The target is a tail protein from metagenomes.

Target sequence: MFASDWKLATLDYDRSATEFTGDDVDRFTDLVDLGDNYEYITVFIPALSASGTVAPWVQRDGLIATVPVVVHILDDDATGSFAHATSSGAGSVVVTFKIGGCRYLRIYVAADQTANRLFYLRGFNRVAYGT

Starting binder sequence: HEEEEEEARLEELAELFQRLQRLAAQNGSDQAELARQFLQYFASEGEGQYEEAGDEDDENQVYYVYNLDPEEMAELLQFILEQLERAQREAHHQ

The predicted pose of the binder on its target:
């Protein structure tokens, strides 16, 4: 299995300057470069100020000004809905997200935070067939 | 060989946890709080978060909760300790 080094993504809850133009910029971490394209990321989430959804948002390039997009998984029953990950409440948890072969991403938290938040993540791929 | 490699990984993990426990014993620092949060995660080890995962080949699955194996844990701990040590040096310099 090929995996990236561990990376740190930081959410600065009172960021005074925006990195990209968009809604809820203060709910995103800084941009993470995994170093290569990966199918999955594993994320350790030490703490959040409130229970809320956590989701990866991806972009094709490493430009800080690029607006990321949420990872979408097609669902036969979906009518404009997006699947996203949630933390299982407050406290430490490890979550693995399927990101579909992306290199650049930010972590989005759907709840306002009252402190800076840290996300430790690494990308990985499943073992290739026949190896 | 595999038994020797596993024992070495567990010993390395034990040393990393001792370092983390010393950081967690400090009062009133952000580094100590993070160390306590990570120790809390490890204390809940092996609770079987796998059942929240969908079918193994389900492309509609976005996430699942997963426990780290010992090697992944050691690599994460090393990374966390490096980040905490860097932060302590910066705080000392002000």
């Amino acid at each position: 299995m090929f995996a990236s080094d561990w990376k740190l993504a930081t959410l600065d809850y009172d960021r005074s300057a925006t990195e990209f133009t968009g809604d809820d910029v203060d709910r995103f971490t800084d941009l993470v470069d995994l170093g290569d394209n990966y199918e999955y990321i594993t994320v350790f989430i030490p703490a959040l100020s409130a229970s809320g959804t956590v989701a990866p948002w991806v972009q094709r390039d490493g430009l800080i000004a690029t607006v990321p997009v949420v990872v979408h998984i097609l669902d036969d029953d979906a009518t404009g809905s997006f699947a996203h990950a949630t933390s299982s409440g407050a406290g430490s948890v490890v979550v693995t997200f399927k990101i579909g072969g992306c290199r650049y991403l930010r972590i989005y938290v759907a709840a306002d935070q009252t402190a800076n938040r840290l996300f430790y993540l690494r990308g990985f791929n499943r073992v290739a067939y026949g190896t | 060989h595999e038994e020797e490699e596993e024992e070495a990984r567990l010993e390395e993990l034990a040393e990393l946890f001792q370092r983390l426990q010393r950081l967690a014993a400090q009062n009133g620092s952000d580094q100590a709080e993070l160390a306590r949060q990570f120790l809390q995660y490890f204390a809940s080890e092996g609770e079987g978060q796998y059942e929240e995962a969908g079918d193994e080949d389900d492309e509609n699955q976005v996430y699942y909760v997963y426990n780290l194996d010992p090697e992944e844990m050691a690599e994460l701990l090393q990374f966390i300790l490096e980040q905490l040590e860097r932060a302590q040096r910066e705080a000392h310099h002000q």

All structures and binding outcomes described here are computed predictions, not laboratory measurements.

## Variant 1

The binder's Gln37 to Ala, Gln61 to Tyr and Glu72 to Arg leave the modelled interaction about the same. Gln37, in helix 2, rests on the target's Pro46 and hydrogen-bonds to its Ser92 backbone; the other two make little contact. The variant cannot be placed reliably, so its new contacts are unknown.

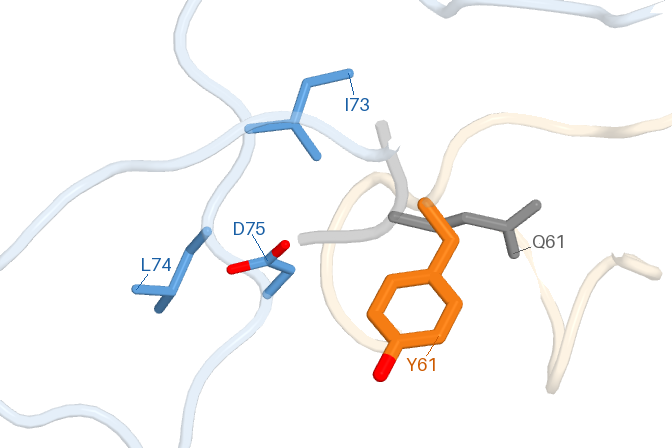
Gln61 to Tyr near the target's Ile73, Leu74 and Asp75, with the old side chain gray, the new one orange and target residues blue. Dashes in these pictures mark polar contacts in a single prediction; the text follows the consensus of the predictions, so the two can differ.

## Variant 2

With Glu75 to Asp, predicted binding is essentially unchanged. This helix 3 glutamate forms a salt bridge with the target's Arg122. Aspartate keeps the charge on a shorter side chain, though the pose is too uncertain to show whether the bridge survives.

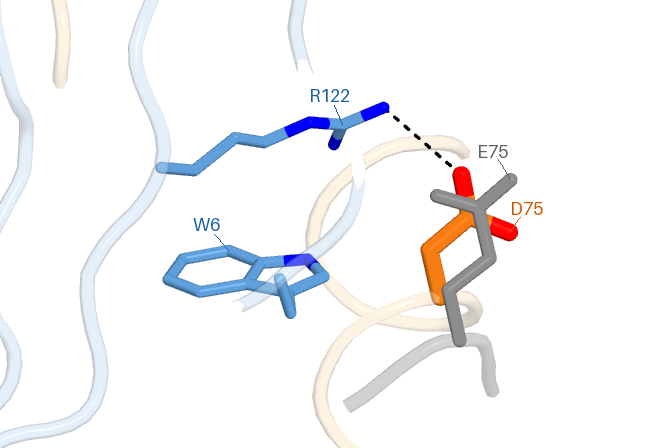
Glu75 to Asp beside the target's Trp6 and Arg122.

## Variant 3

Tyr41 to Met, Gln61 to Lys and Leu68 to Met give what is expected to be a weaker binder. Tyr41, in helix 2, covers the target's Phe44, Ser92, Val93 and Val94, while loop residue Leu68 meets its Trp6 and Val94. Flexible methionines may fit this largely nonpolar surface less snugly, but no dependable pose confirms it.

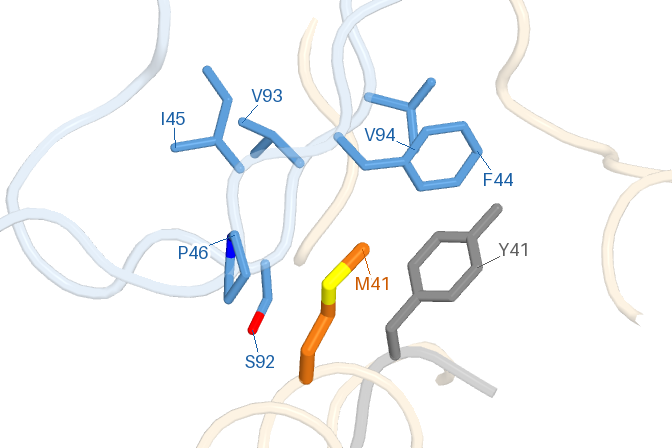
Tyr41 to Met near the target's Phe44, Ser92, Val93 and Val94.

## Variant 4

On changing Tyr64 to Lys, Phe79 to Leu and Ile80 to Trp, the modelled interface deteriorates. Loop residue Tyr64 lies against the target's Thr96, their backbones hydrogen-bonded. In helix 3, Phe79 contacts the target's Trp6, Lys7, Leu8 and Tyr120, and Ile80 its Phe44 and Tyr120. Lost rings or added bulk could be responsible; the new arrangement is unresolved.

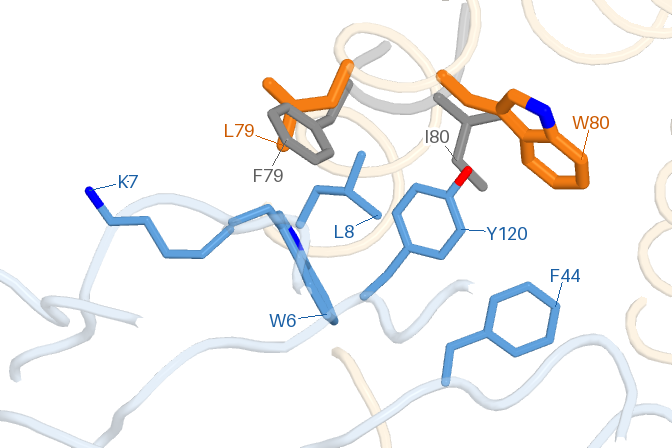
Phe79 to Leu and Ile80 to Trp, overlaid on the earlier pose, with the target's Trp6, Leu8, Phe44 and Tyr120.

## Variant 5

Tyr41 to Phe, Asn60 to Arg and Tyr66 to Phe make the modelled interaction weaker. Both tyrosines keep their rings but lose their hydroxyls, and loop residues Asn60 and Tyr66 only graze the target beforehand. With no trustworthy pose, the contacts do not explain the loss.

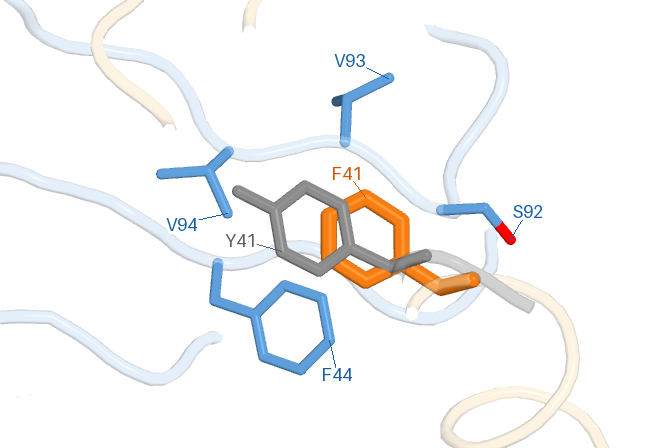
Tyr41 to Phe against the target's Phe44, Ser92, Val93 and Val94.

## Variant 6

A variant carrying Tyr41 to Glu, Glu59 to Ile and Asn60 to His is expected to be a weaker binder. Its placement is uncertain, but a carboxylate seems ill suited to the target's Phe44 and Val94, where Tyr41 sits. The two replaced loop residues contribute little contact.

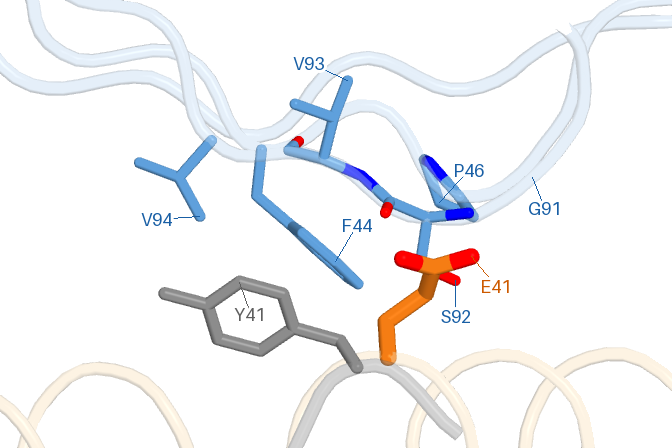
Tyr41 to Glu, overlaid on the earlier pose, near the target's Phe44, Ser92 and Val94.

## Variant 7

With Gln37 to Leu, Gln61 to Gly and Tyr63 to Pro, the modelled interface improves, and this variant becomes the baseline. Leu37 keeps the contact with the target's Pro46 but loses the hydrogen bond. Pro63 settles against the target's His84 and Phe97, whereas tyrosine only brushed the surface.

The binder shifts: its Phe38 gains the target's Pro46 and Tyr120, and its Asp58 hydrogen-bonds to the target's Tyr40. Flexible glycine and rigid proline may together reshape the loop favorably, though no substitution is isolated.

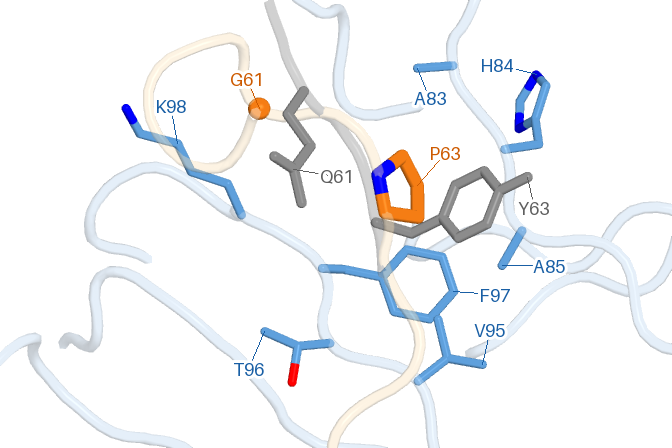
Tyr63 to Pro and Gln61 to Gly near the target's His84, Phe97 and Lys98.

## Variant 8

Tyr64 to Ser, Glu72 to Val and Ile80 to Gln make the modelled interaction much weaker. No reliable pose emerges. Plausibly, the polar replacements give up Tyr64's cover of the target's Thr96 and Ile80's hydrophobic fit with its Phe44 and Tyr120.

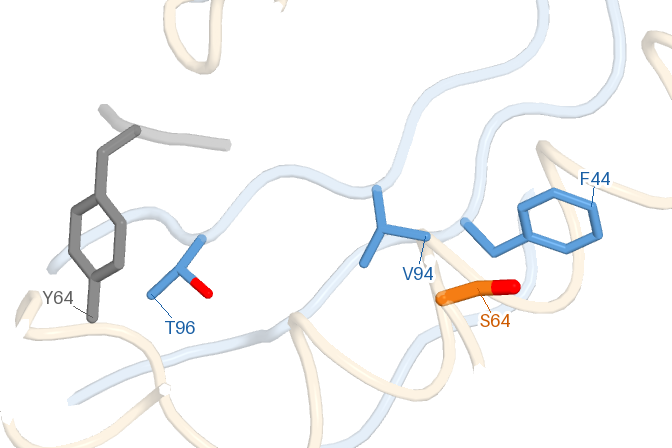
Tyr64 to Ser, overlaid on the earlier pose, with the target's Phe44, Val94 and Thr96.

## Variant 9

After Asp58 to Arg, Asn60 to Glu and Leu68 to Met, the modelled interface deteriorates. Loop residue Asp58 engages the target's Tyr40 and Arg126; arginine reverses the charge and holds neither, a likely cost. Glu60 reaches the target's Leu74 and Met68 retains leucine's partners, but the binder shifts and its Tyr66 loses a backbone hydrogen bond to the target's Val94.

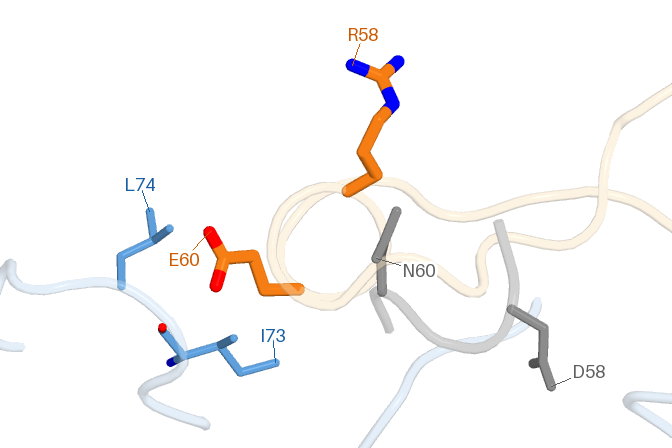
Asn60 to Glu and Asp58 to Arg, with the old binder overlaid on the new pose and the target's Ile73 and Leu74 drawn.

## Variant 10

Combining Gly61 to Met, Tyr64 to Ser and Leu68 to Met is expected to give a weaker binder. Met61 finds the target's His84 and Met68 keeps its neighbors, but Ser64 loses Thr96 on the target, backbone bond included. Serine could still make that bond, so the ring may help position the loop. As the pose moves, the binder's Phe38 and Asp58 also shed contacts.

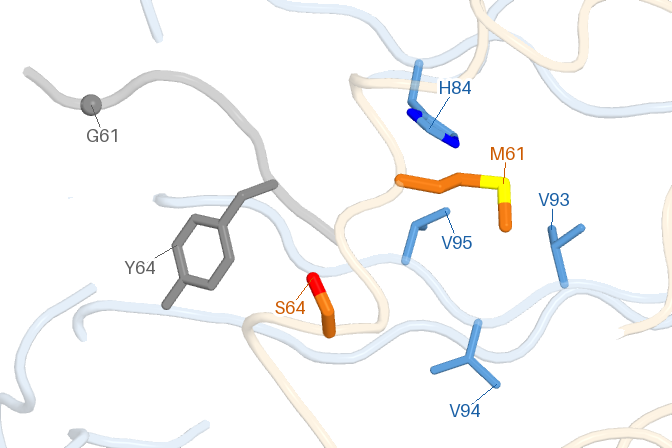
Tyr64 to Ser and Gly61 to Met near the target's His84 and Val94, with the old binder overlaid on the new pose.

## Variant 11

The modelled interaction gets weaker with Pro63 to Tyr, Val65 to Glu and Ala74 to Ile. Tyr63 only skims the target's His84 and loses its Phe97, while Glu65 abandons valine's nonpolar contact with the target's Val93. Position 74, in helix 3, stays unengaged. The binder's Asp58 also disengages, suggesting that the loop no longer seats properly.

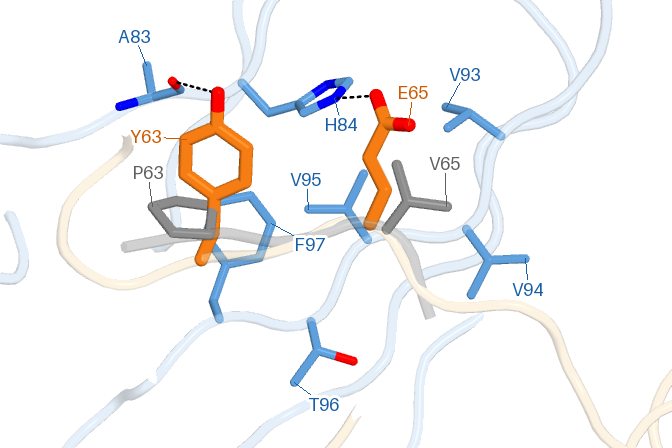
Pro63 to Tyr and Val65 to Glu near the target's His84, Val93 and Phe97.

## Variant 12

Glu45 to Asn, Val62 to Glu and Tyr66 to Arg yield what is expected to be a stronger binder, the new baseline. Arg66 preserves tyrosine's contact with the target's Thr42 and backbone bond to its Val94, and adds hydrogen bonds to its Thr42 and Thr96. Arginine's long, donor-rich side chain suits these threonines and may explain the gain, although the accompanying loop substitutions, which make little or no contact, cannot be excluded.

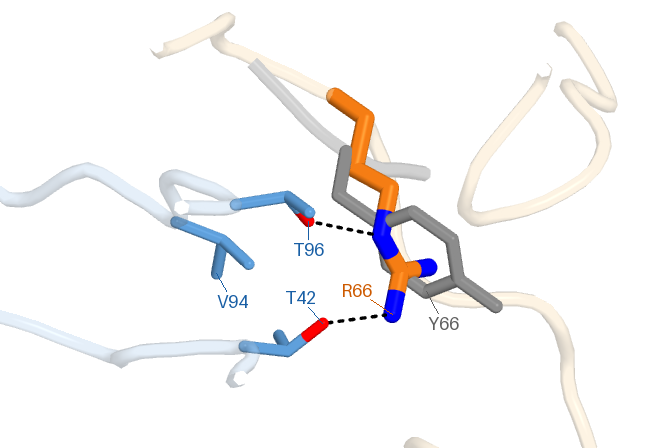
Tyr66 to Arg with the target's Thr42, Val94 and Thr96.

## Variant 13

With Leu37 to Arg, Asn60 to Asp and Leu76 to Val, the modelled interface deteriorates sharply. In helix 3, Leu76 spans the target's Trp6, Phe44 and Tyr120; the shorter valine reaches only Trp6, probably underfilling this aromatic patch. Arg37 leans on the target's Ala47, but Asp60 loses asparagine's backbone bond to the target's Leu74, and the binder's Pro63 and Val65 also lose contacts.

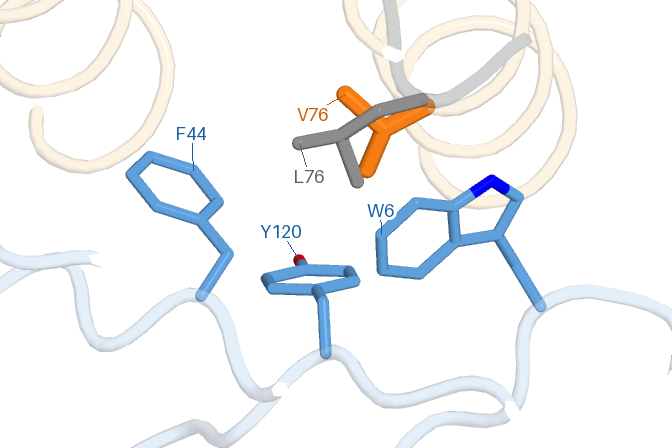
Leu76 to Val facing the target's Trp6, Phe44 and Tyr120.

## Variant 14

Tyr64 to Glu, Glu75 to Ile and Ile80 to Leu are expected to produce a far weaker binder. They remove the ring on the target's Thr96 and the charge paired with its Arg122, and reshape a side chain facing its Phe44. Without a credible pose, these costs cannot be separated.

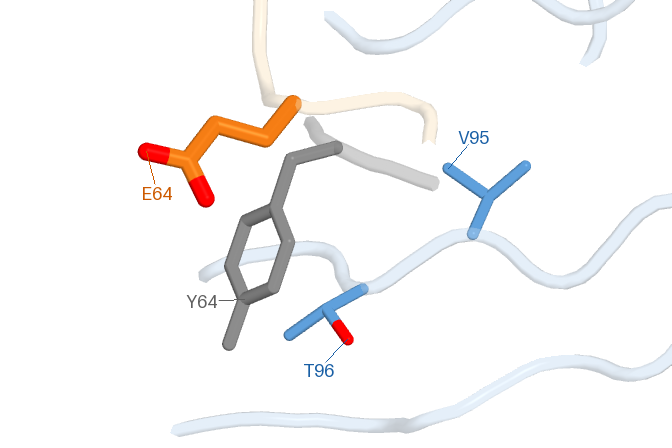
Tyr64 to Glu beside the target's Val95 and Thr96.

## Variant 15

Asp30 to Glu makes no appreciable difference to the modelled interaction. Neither side chain at this helix 2 position holds a steady contact with the target, so the extra length apparently matters little.

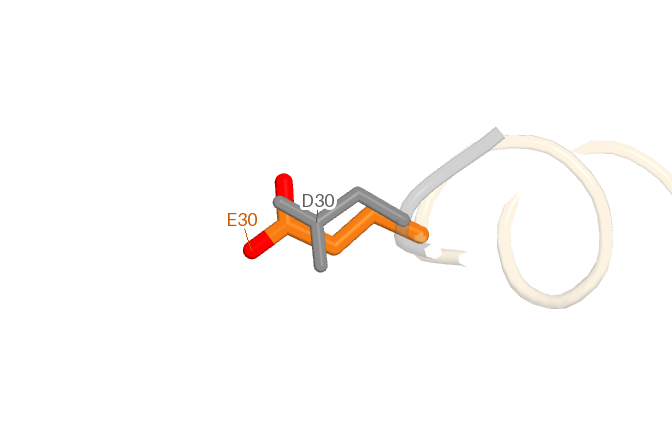
Asp30 to Glu, with no target residue close enough to draw.

## Variant 16

The modelled interaction gets far weaker with Phe38 to Arg. In helix 2, phenylalanine nestles against the target's Phe44, Pro46 and Tyr120. The binder now adopts a different pose, with Arg38 bonding to the target's Thr10 and Asp30. The hydrophobic patch apparently rejects a charge, and the new polar contacts do not compensate.

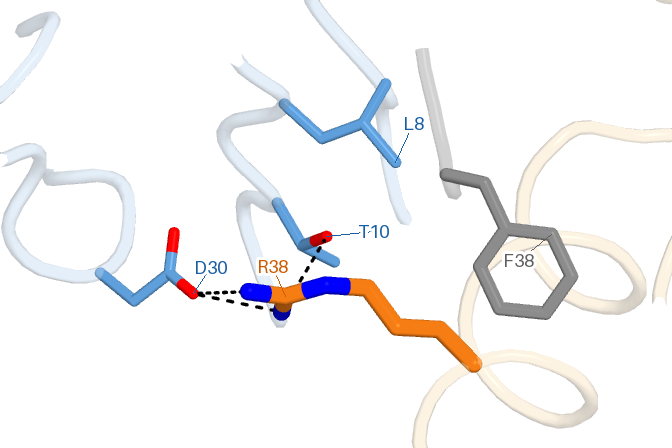
Phe38 to Arg near the target's Leu8, Thr10 and Asp30, with the old binder overlaid on the new pose.

## Variant 17

Leu34 to Ala improves the modelled interface and is carried into the baseline. Here leucine touches the target's Leu118, whereas alanine sits against its Pro46 and Tyr120. The binder's Asp30 gains a hydrogen bond to the target's Asn116, and its Gln31 takes over Leu118. The smaller side chain probably lets this part of helix 2 approach more closely, outweighing contacts lost by the binder's Phe38 and Ile80.

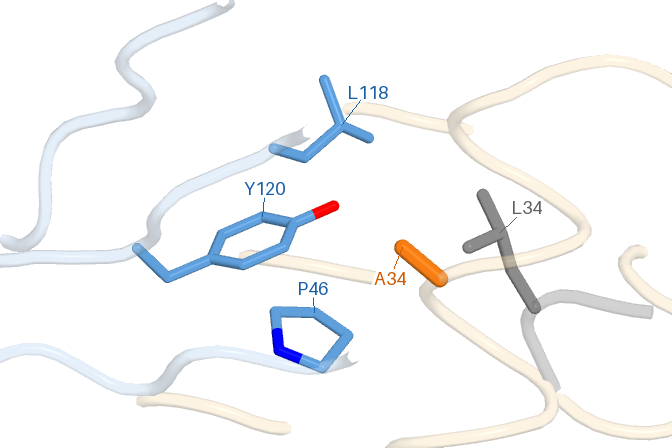
Leu34 to Ala among the target's Pro46, Leu118 and Tyr120.

## Variant 18

Under Glu72 to Asp, Glu75 to Arg and Gln83 to His, all in helix 3, the modelled interface deteriorates greatly. Arg75 replaces a salt bridge with a positive charge beside the target's Arg122, a likely source of repulsion. Asp72 picks up the bridge and His83 meets the target's Leu8, but the binder's Gln31 loses its contact and its Arg66 no longer bonds to the target's Thr96.

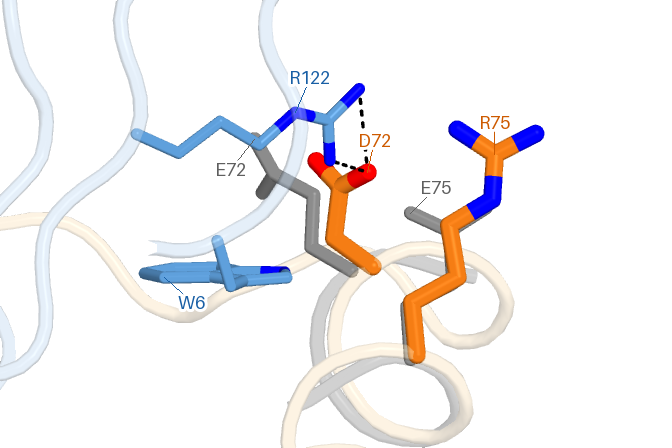
Glu75 to Arg and Glu72 to Asp near the target's Trp6 and Arg122.

## What the target favors

The best design is variant 17, which includes the substitutions of variants 7 and 12. It is expected to be a much stronger binder than the start, and its interface is modelled with confidence.

Final binder sequence: HEEEEEEARLEELAELFQRLQRLAAQNGSDQAEAARLFLQYFASNGEGQYEEAGDEDDENGEPYVRNLDPEEMAELLQFILEQLERAQREAHHQ

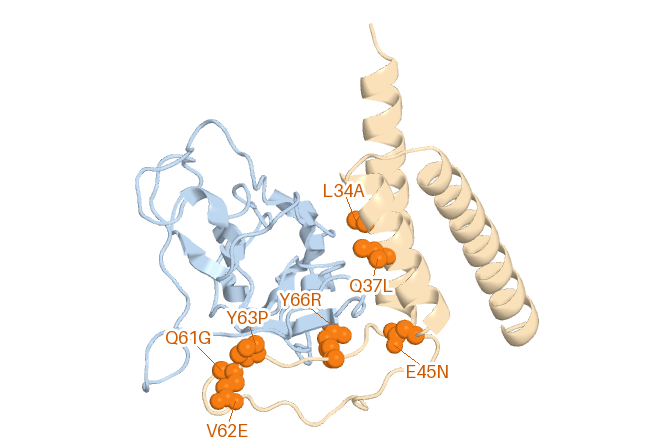
The final complex, with the target pale blue, the binder pale orange and side chains that differ from the start as orange spheres.

The predictions favor hydrophobic cover for the target's Trp6, Phe44, Pro46 and Tyr120. The binder supplies aromatic rings at 38, 41 and 79, leucines at 37, 68 and 76, isoleucine at 80 and a small alanine at 34.

Along the target's strand from Val93 to Phe97, they favor a loop with Pro63 and Val65 for nonpolar contact, Tyr64 and Arg66 for backbone pairing, and the Arg66 side chain for bonds to the target's threonines. Acidic binder residues at 58 and 75 complement the target's Arg126 and Arg122.

The predictions disfavor arginine at 38, 58 or 75, a shorter side chain at 76, and replacing Tyr41, Tyr64 or Ile80. Only the effects at 34 and 38 are isolated; the other preferences are inferred from contacts and combined substitutions.